User: A methionine on one of the target's helices sits against the antibody's light-chain phenylalanines. The target is an ArsR family transcriptional regulator from Gammaproteobacteria, and the binder is an Fv.

Target: MAIDKVMSEHQRLSILLALGAMNGYQTNDSMLQSACAAYGHTMSNDRVLSHLAWLKEQGLVSLESNGAYTMATLSGRGQDVSNGMATCPGVKKPRAK

Starting design: VH: QVQLQESGPGLVKPSETLSLTCTVSGFSVSKGLWHWVRQAPGKGLEWLGVIMLGGYTYYNTPFTSRLTISVDTSKNQFSLKLSSVTAADTAVYYCARQLQNYLAHWGQGTLVTVSS VL: EIVLTQSPDFQSVTPKEKVTITCRASQSVGNFLHWYQQKPDQSPKLLIKHASTLESGIPSRFSGSGSGTDFTLTINSLEAEDAATYYCQQGNLFPFTFGQGTKLEIK

This is the structural model for those sequences.
Amino acid sequence: MAIDKVMSEHQRLSILLALGAMNGYQTNDSMLQSACAAYGHTMSNDRVLSHLAWLKEQGLVSLESNGAYTMATLSGRGQDVSNGMATCPGVKKPRAK
Amino acid sequence: QVQLQESGPGLVKPSETLSLTCTVSGFSVSKGLWHWVRQAPGKGLEWLGVIMLGGYTYYNTPFTSRLTISVDTSKNQFSLKLSSVTAADTAVYYCARQLQNYLAHWGQGTLVTVSS
Amino acid sequence: EIVLTQSPDFQSVTPKEKVTITCRASQSVGNFLHWYQQKPDQSPKLLIKHASTLESGIPSRFSGSGSGTDFTLTINSLEAEDAATYYCQQGNLFPFTFGQGTKLEIK
């Protein structure tokens, strides 16, 4: 549905923004779920993991799993998309100011 | 090394606003997640809220109407304001820095007493 | 919110003895359960992160175990300096929550 696509685009942006706010531009899936809620985007953990897989395929994040959790790291292009210096279809463009 | 230090008035009158500042050194306040935690005398730790880049916050439910956490990047500080205080708000207030999912670095704490 | 219940609230212990403190979560927190030590008039100090990972500089007599809802902090040979209050904290979801604390005293 069109609403699901719009929601997914906002949710993906919120993940990139959360990573950009983290020490070393990285954190785990559990923290991303909580940080995205602070950005106004409440998601299940499964939804966060699904978005992370999608973002990895776009080159916007890298992922490392240890069996207990998944660590995500923001790429340079991921940061550019999160702040509007680049675009990625499927990720919401950040608002000015 | 990251260091955090709380500052502000130690005495606040009931119904007024409690205002504290945490000064961060050794790391930029514009990155990471920055927390306030308090501890009433003889009691346990109570999480108040967190702020991150862009001014986004998450407040513990009892405090959503009274609590404001903000950042001043030019001074490398973040702050707490708690409005309409009562004696129940008397506590040691800690600022803290999150790593991953835990609070790795803590300030020394500052006692705030709410009294007429 | 996720409620953490520690047991016991208080324990008086003899040096060199093994001490076990438990923390039970009202819903699963995976391994995002952390332990802190707080001595009188001091800020909390991280001991164990992610249920079982010892923080750098913490003595090896401290260990943690568990996942999901049931967690344990163990001090295998208590030292006098370990007299303190111990808190568990979940970091799975905001709001972060703490257990009510466990105070250990030396006999």

How do they meet?

Reply: That methionine, Met31, lies against VL Phe94 and VL Phe96. Nearby, Asn28, Ser30 and Ser34 form hydrogen bonds with the binder, while VH covers Ala21, Met22 and Tyr39. Binder residues carry VH or VL, unlabelled ones are the target's, and numbering is sequential along each chain. All structures and binding effects here are computed, not measured. Each trial is compared with the parent, the best design so far.

User: Where does VL N92D stand relative to the parent?

Reply: Behind it in predicted binding. In CDR-L3, VL Asn92 hydrogen-bonds to Ser30 and Ser34, whereas the aspartate variant cannot be placed reliably. Trading an amide donor for a negative charge probably disturbs that network.

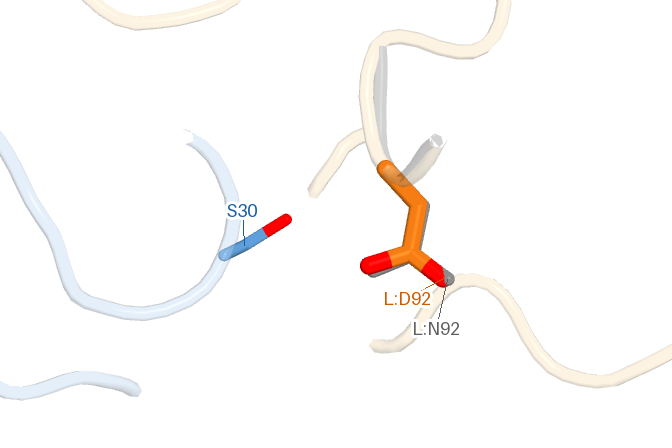
VL N92D near Ser30, overlaid on the parent's pose, with the old side chain gray, the new one orange and target residues blue. Each close-up shows one of several predicted models, with close polar atoms joined by dashes; the discussion ignores those that don't recur across predictions.

User: Is VH M52L with VL L93K bad news for binding?

Reply: No, the prediction is good news, and this becomes the parent. VH Met52 rested on Ala35 and Tyr39; the leucine grazes Ala21 and Met22. VL Lys93 lies against Ser30, where the leucine met Gln33. VH Tyr58 also gains Ser34, and VL Asn92 gains a backbone hydrogen bond to Asn28. The interface may settle better, but neither edit can be credited alone.

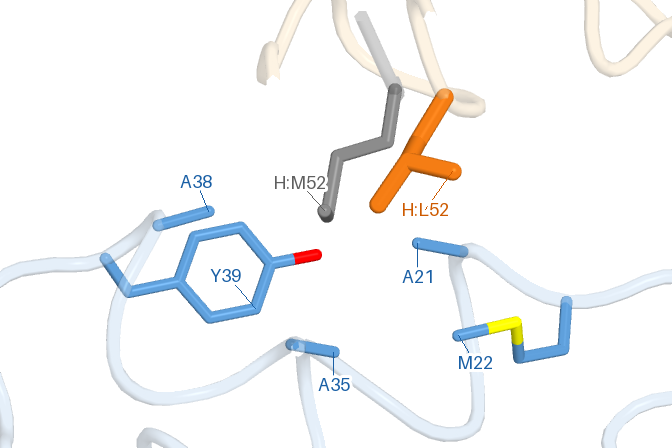
VH M52L with Ala21, Met22, Ala35, Ala38 and Tyr39.

User: What is the expected affinity change for VL F94Y?

Reply: A predicted decrease. Tyrosine keeps the phenylalanine's contact with Met31, but the pose shifts and the backbone hydrogen bond to Ser34 disappears. The added hydroxyl seems hard to accommodate.

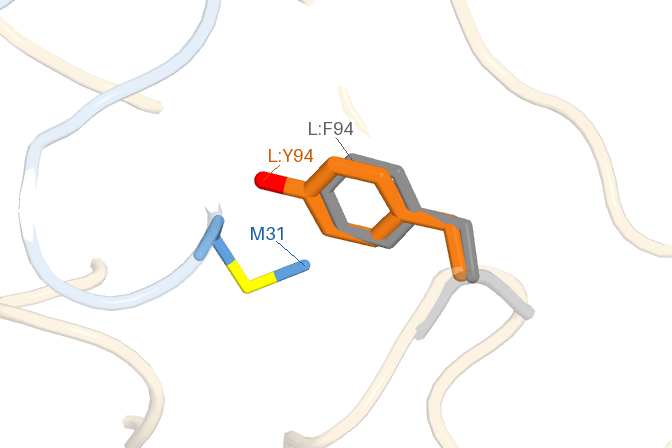
VL F94Y beside Met31, with the parent overlaid on the new pose.

User: What's the binding verdict on VL F94H?

Reply: Unfavorable: much weaker predicted binding. No dependable pose replaces the parent's hold on Met31 and Ser34. A smaller, polar ring is probably a poor partner for the greasy methionine.

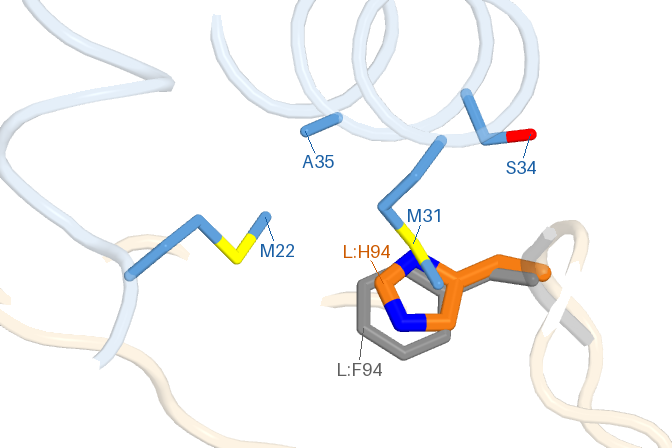
VL F94H on the parent's pose, with Met22, Met31, Ser34 and Ala35.

User: Where does the variant with VH L52W, VL F32L and VL K93E stand?

Reply: Behind the parent, as modelled. VH Trp52 reaches Ala35 and Ala38 and hydrogen-bonds to Tyr39. However, VL Leu32 loses Met71, VL Glu93 only skims Ser30 and its neighbors, and VL Phe94 loses its bond to Ser34. The VL losses may outweigh the VH gains, though the edits aren't separated.

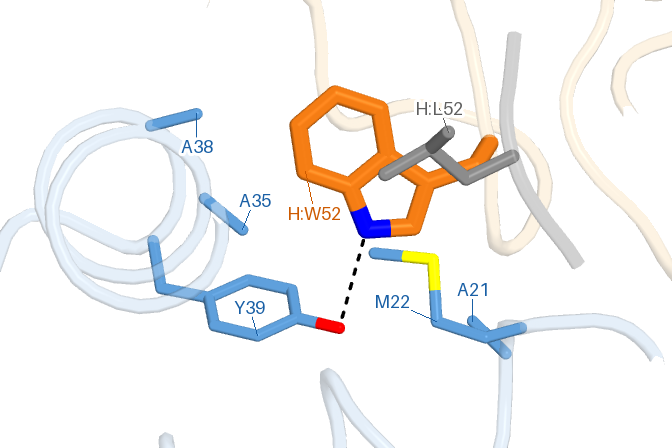
VH L52W with Ala21, Met22, Ala35, Ala38 and Tyr39.

User: Are VL N92S, K93E and F94S together bad news?

Reply: Yes, very bad news for predicted binding. This stretch of CDR-L3 engages Asn28, Ser30, Met31 and Ser34 in the parent, and the variant has no trustworthy placement. The short serines plausibly give up both hydrogen-bonding reach and nonpolar cover.

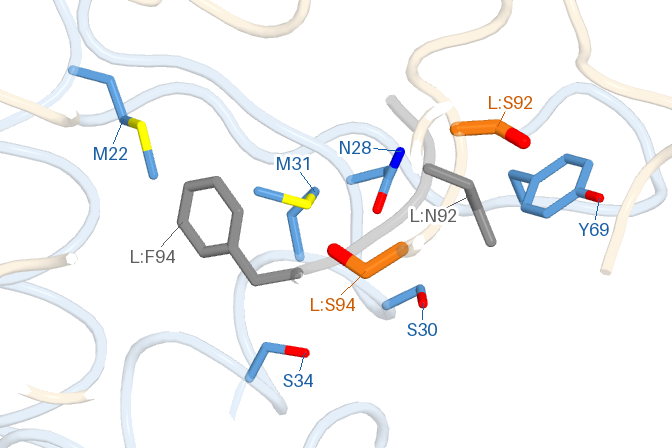
VL N92S and F94S with Met22, Asn28, Ser30, Met31, Ser34 and Tyr69.

User: What affinity change is expected for VL G91V?

Reply: A large computed decrease. VL Gly91 only brushes Asn28 and Met31, and the valine variant's pose is uncertain, so contacts don't explain it. Glycine may permit a loop shape or close approach that a branched side chain prevents.

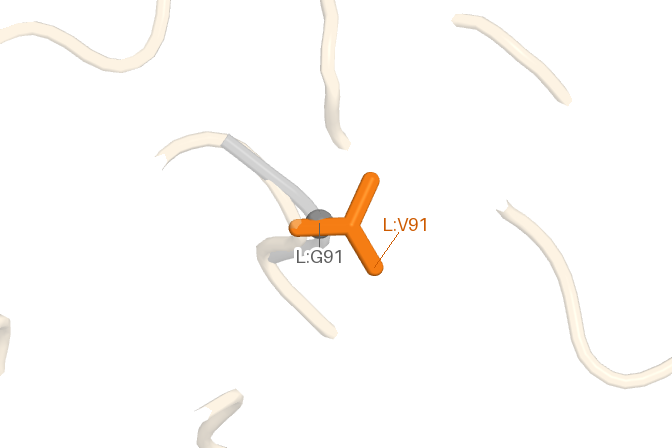
VL G91V on the parent's pose, with no target residue near enough to draw.

User: What's the verdict on VH L33E with VH Y56Q?

Reply: Unfavorable: far weaker modelled binding. In the parent, VH Leu33 lies against Met22 and Asn23, and VH Tyr56 against Tyr39. The variant finds no convincing pose, perhaps because charged and polar replacements suit this largely nonpolar surface poorly.

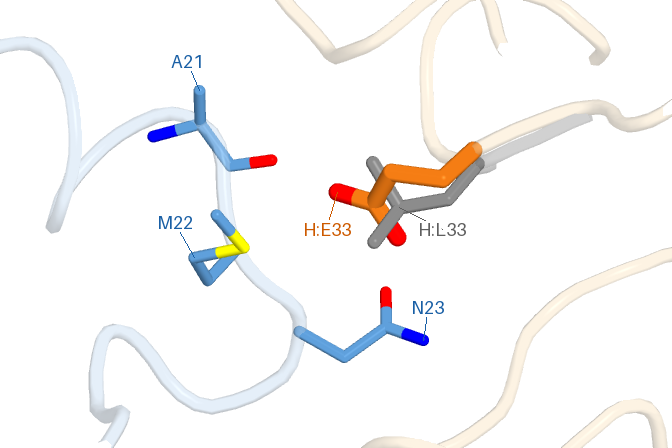
VH L33E on the parent's pose, with Ala21, Met22 and Asn23.

User: Where does VL N31I stand?

Reply: Ahead in predicted binding, so it becomes the parent. The asparagine in CDR-L1 hardly reached Tyr69, whereas isoleucine rests against it. Nonpolar contact with that ring apparently outweighs VH Tyr58 losing Ser34.

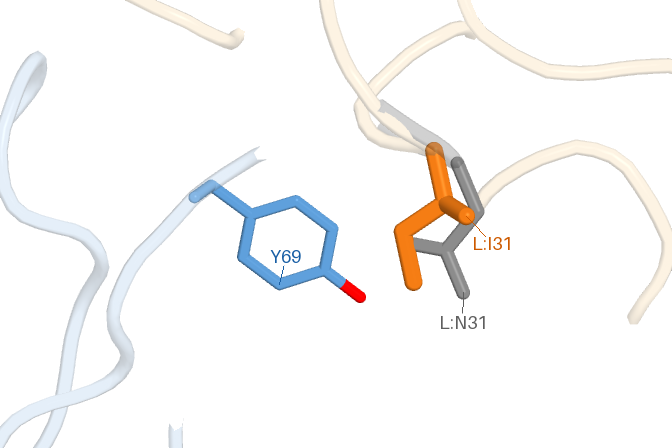
VL N31I beside Tyr69.

User: Is combining VH L53P, VH Y56F and VL G30S bad news?

Reply: No, it's predicted to be good news, and all three carry forward. VH Pro53 sits against Ala21, which the leucine only grazed. VH Phe56 keeps Tyr39, and VL Ser30 remains peripheral, near Ala68 and Tyr69. VL Asn92 gains hydrogen bonds to target Ser30 but loses its backbone bond to Asn28, while VL Lys93 leaves target Ser30. Proline may steady CDR-H2, though its effect isn't isolated.

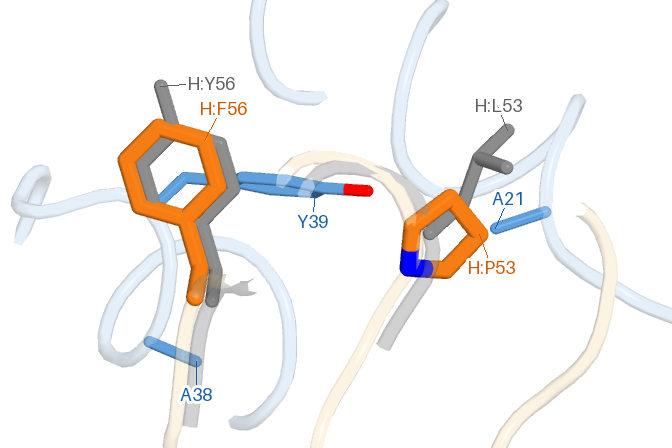
VH Y56F and L53P with Ala21, Ala38 and Tyr39.

User: What is the expected affinity change for the reversal VH F56Y?

Reply: None to speak of in the prediction, so VH Phe56 stays. Either ring lies against Tyr39, suggesting that the hydroxyl matters little and the preceding gain owes more to the other edits.

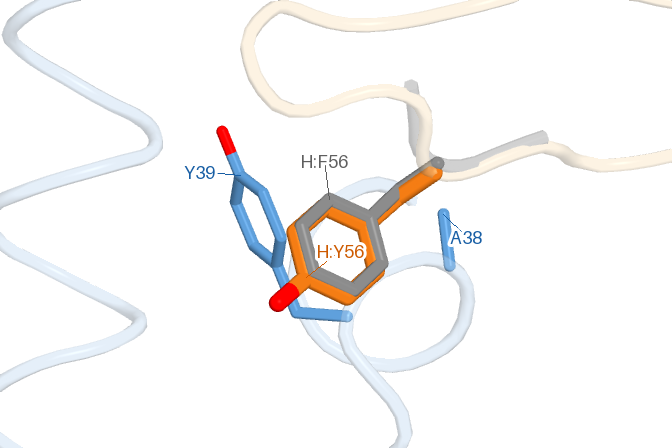
VH F56Y with Ala38 and Tyr39.

User: What's the binding verdict on VL F96M?

Reply: Unfavorable: weaker computed binding. The ring pressed against Met31, which the replacement scarcely reaches. VH Gln100 gains contacts with Gln26 and Thr27, while VH Asn101 picks up Met31 but loses its hydrogen bond to Thr27. These adjustments seemingly cannot replace a broad, rigid ring.

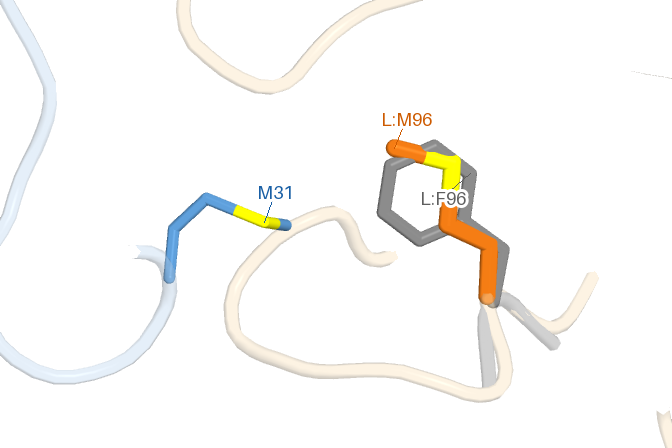
VL F96M beside Met31.

User: Where does VH T57I with VL F94N stand?

Reply: Far behind the parent in the prediction, with no reliable pose. VH Thr57 only skimmed Ala38, whereas VL Phe94 held Met31 and Ser34. Losing the ring is the likelier cause, given the other edits there, but VH T57I may contribute.

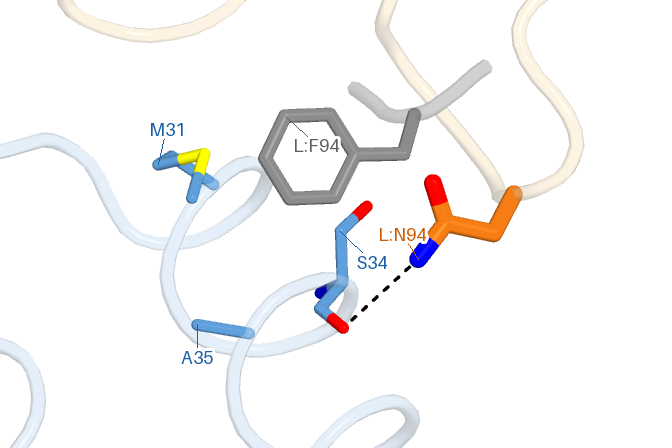
VL F94N with Met31, Ser34 and Ala35.

User: Are VL S30T, N92S and F94S bad news?

Reply: Yes, predicted binding is far weaker, and the pose is unresolved. VL Ser30 was marginal, but VL Asn92 bonded to Asn28, Ser30 and Met31, and VL Phe94 covered Met31 and Ser34. The same pair of serines appeared in an earlier steep drop, which makes them the main suspects.

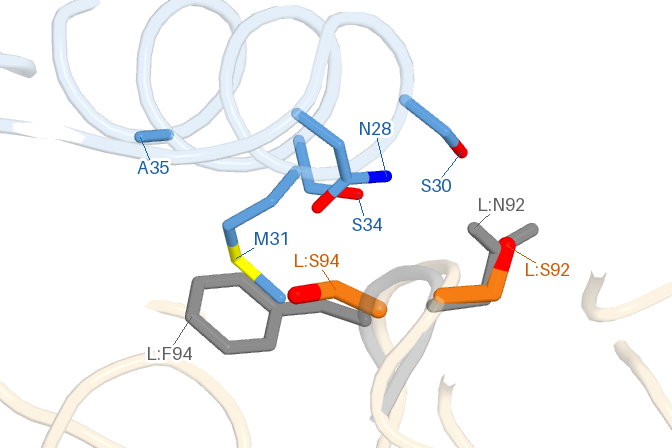
VL N92S and F94S on the parent's pose, with Asn28, Ser30, Met31, Ser34 and Ala35.

User: What affinity change is expected for VH N101S with VL I31F and F32L?

Reply: A large predicted decrease. In CDR-H3, VH Asn101 hydrogen-bonded to Thr27 and Asn28; serine makes no lasting contact. VL Phe31 keeps Tyr69, but VL Leu32 loses Tyr69 and Met71, retaining only Asn28. The shorter side chains probably cost more than is gained by VH Phe56 reaching Ala38 and VL Ser30 reaching Tyr69.

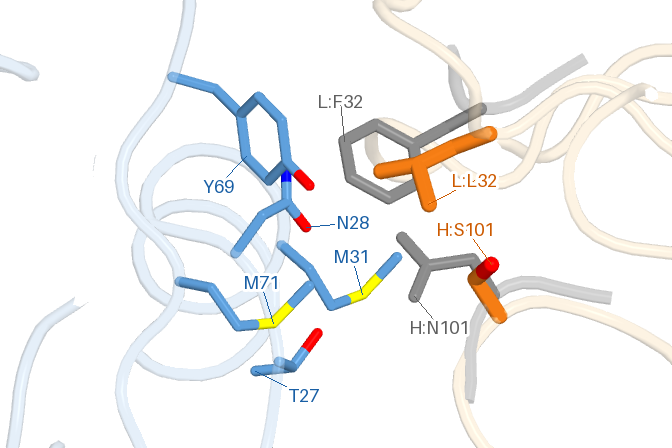
VL F32L and VH N101S with Thr27, Asn28, Met31, Tyr69 and Met71.

User: What's the verdict on VH Q98M with VH N101Y?

Reply: Unfavorable: much weaker modelled binding. VH Met98 meets Met31 more fully than glutamine did, and VH Tyr101 adds contact with Met31 while still bonding to Thr27 and to Asn28, now at its backbone. VL Phe32 loses Met71, but the contacts hardly explain so large a drop. The bulky tyrosine may crowd the site.

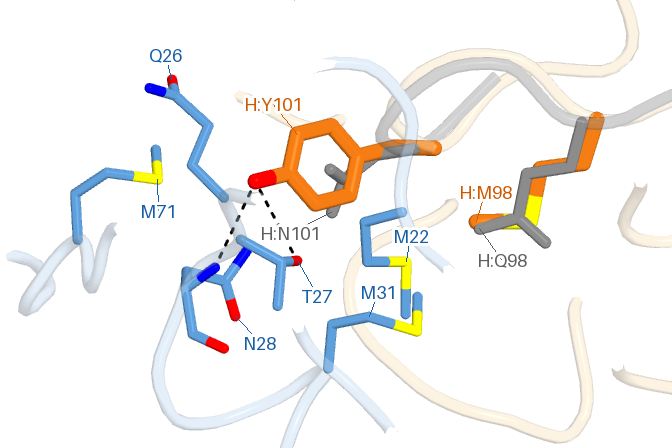
VH N101Y and Q98M with Met22, Gln26, Thr27, Asn28, Met31 and Met71.

User: Where does VH L33N stand?

Reply: Behind the parent in predicted binding. The CDR-H1 leucine nestled against Ala21 and Met22; asparagine merely brushes them, and VH Asn101 loses its bond to Thr27. As with glutamate, a polar side chain seems ill suited here.

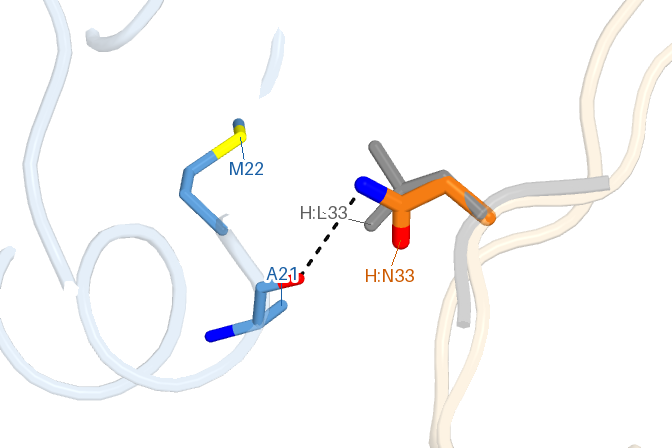
VH L33N with Ala21 and Met22.

User: Which design is best overall?

Reply: The one carrying VH M52L, L53P and Y56F with VL G30S, N31I and L93K. It is predicted to bind far better than the start, with a confidently modelled interface.

Its sequence: VH: QVQLQESGPGLVKPSETLSLTCTVSGFSVSKGLWHWVRQAPGKGLEWLGVILPGGFTYYNTPFTSRLTISVDTSKNQFSLKLSSVTAADTAVYYCARQLQNYLAHWGQGTLVTVSS VL: EIVLTQSPDFQSVTPKEKVTITCRASQSVSIFLHWYQQKPDQSPKLLIKHASTLESGIPSRFSGSGSGTDFTLTINSLEAEDAATYYCQQGNKFPFTFGQGTKLEIK

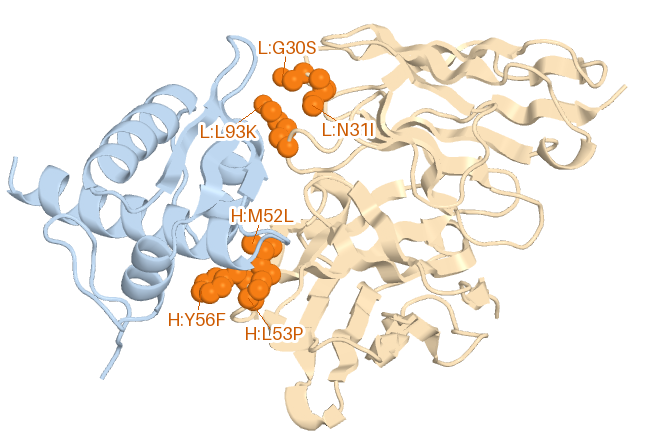
The whole final complex, with the target pale blue, the binder pale orange and side chains that differ from the start as orange spheres.

User: What does this target want from a binder?

Reply: The predictions favor VL Phe94 and VL Phe96 around Met31, with VL Gly91 nearby. They favor neutral amides alongside: VL Asn92 for Asn28 and Ser30, and VH Asn101 for Thr27 and Asn28.

The flanks suit nonpolar side chains. VL Ile31 and VL Phe32 cover Tyr69, the latter also reaching Met71. VH Leu33 and VH Pro53 cover the Ala21 and Met22 patch, VH Leu52 ends up against Ala35, Ala38 and Tyr39, and either VH Phe56 or VH Tyr56 serves Tyr39. The preferences at VH 52, 53 and 101 and VL 32 rest only on combined edits.

The predictions argue against polar replacements for VL Phe94 or VH Leu33, aspartate for VL Asn92, valine for VL Gly91, and giving up the ring of VL Phe96.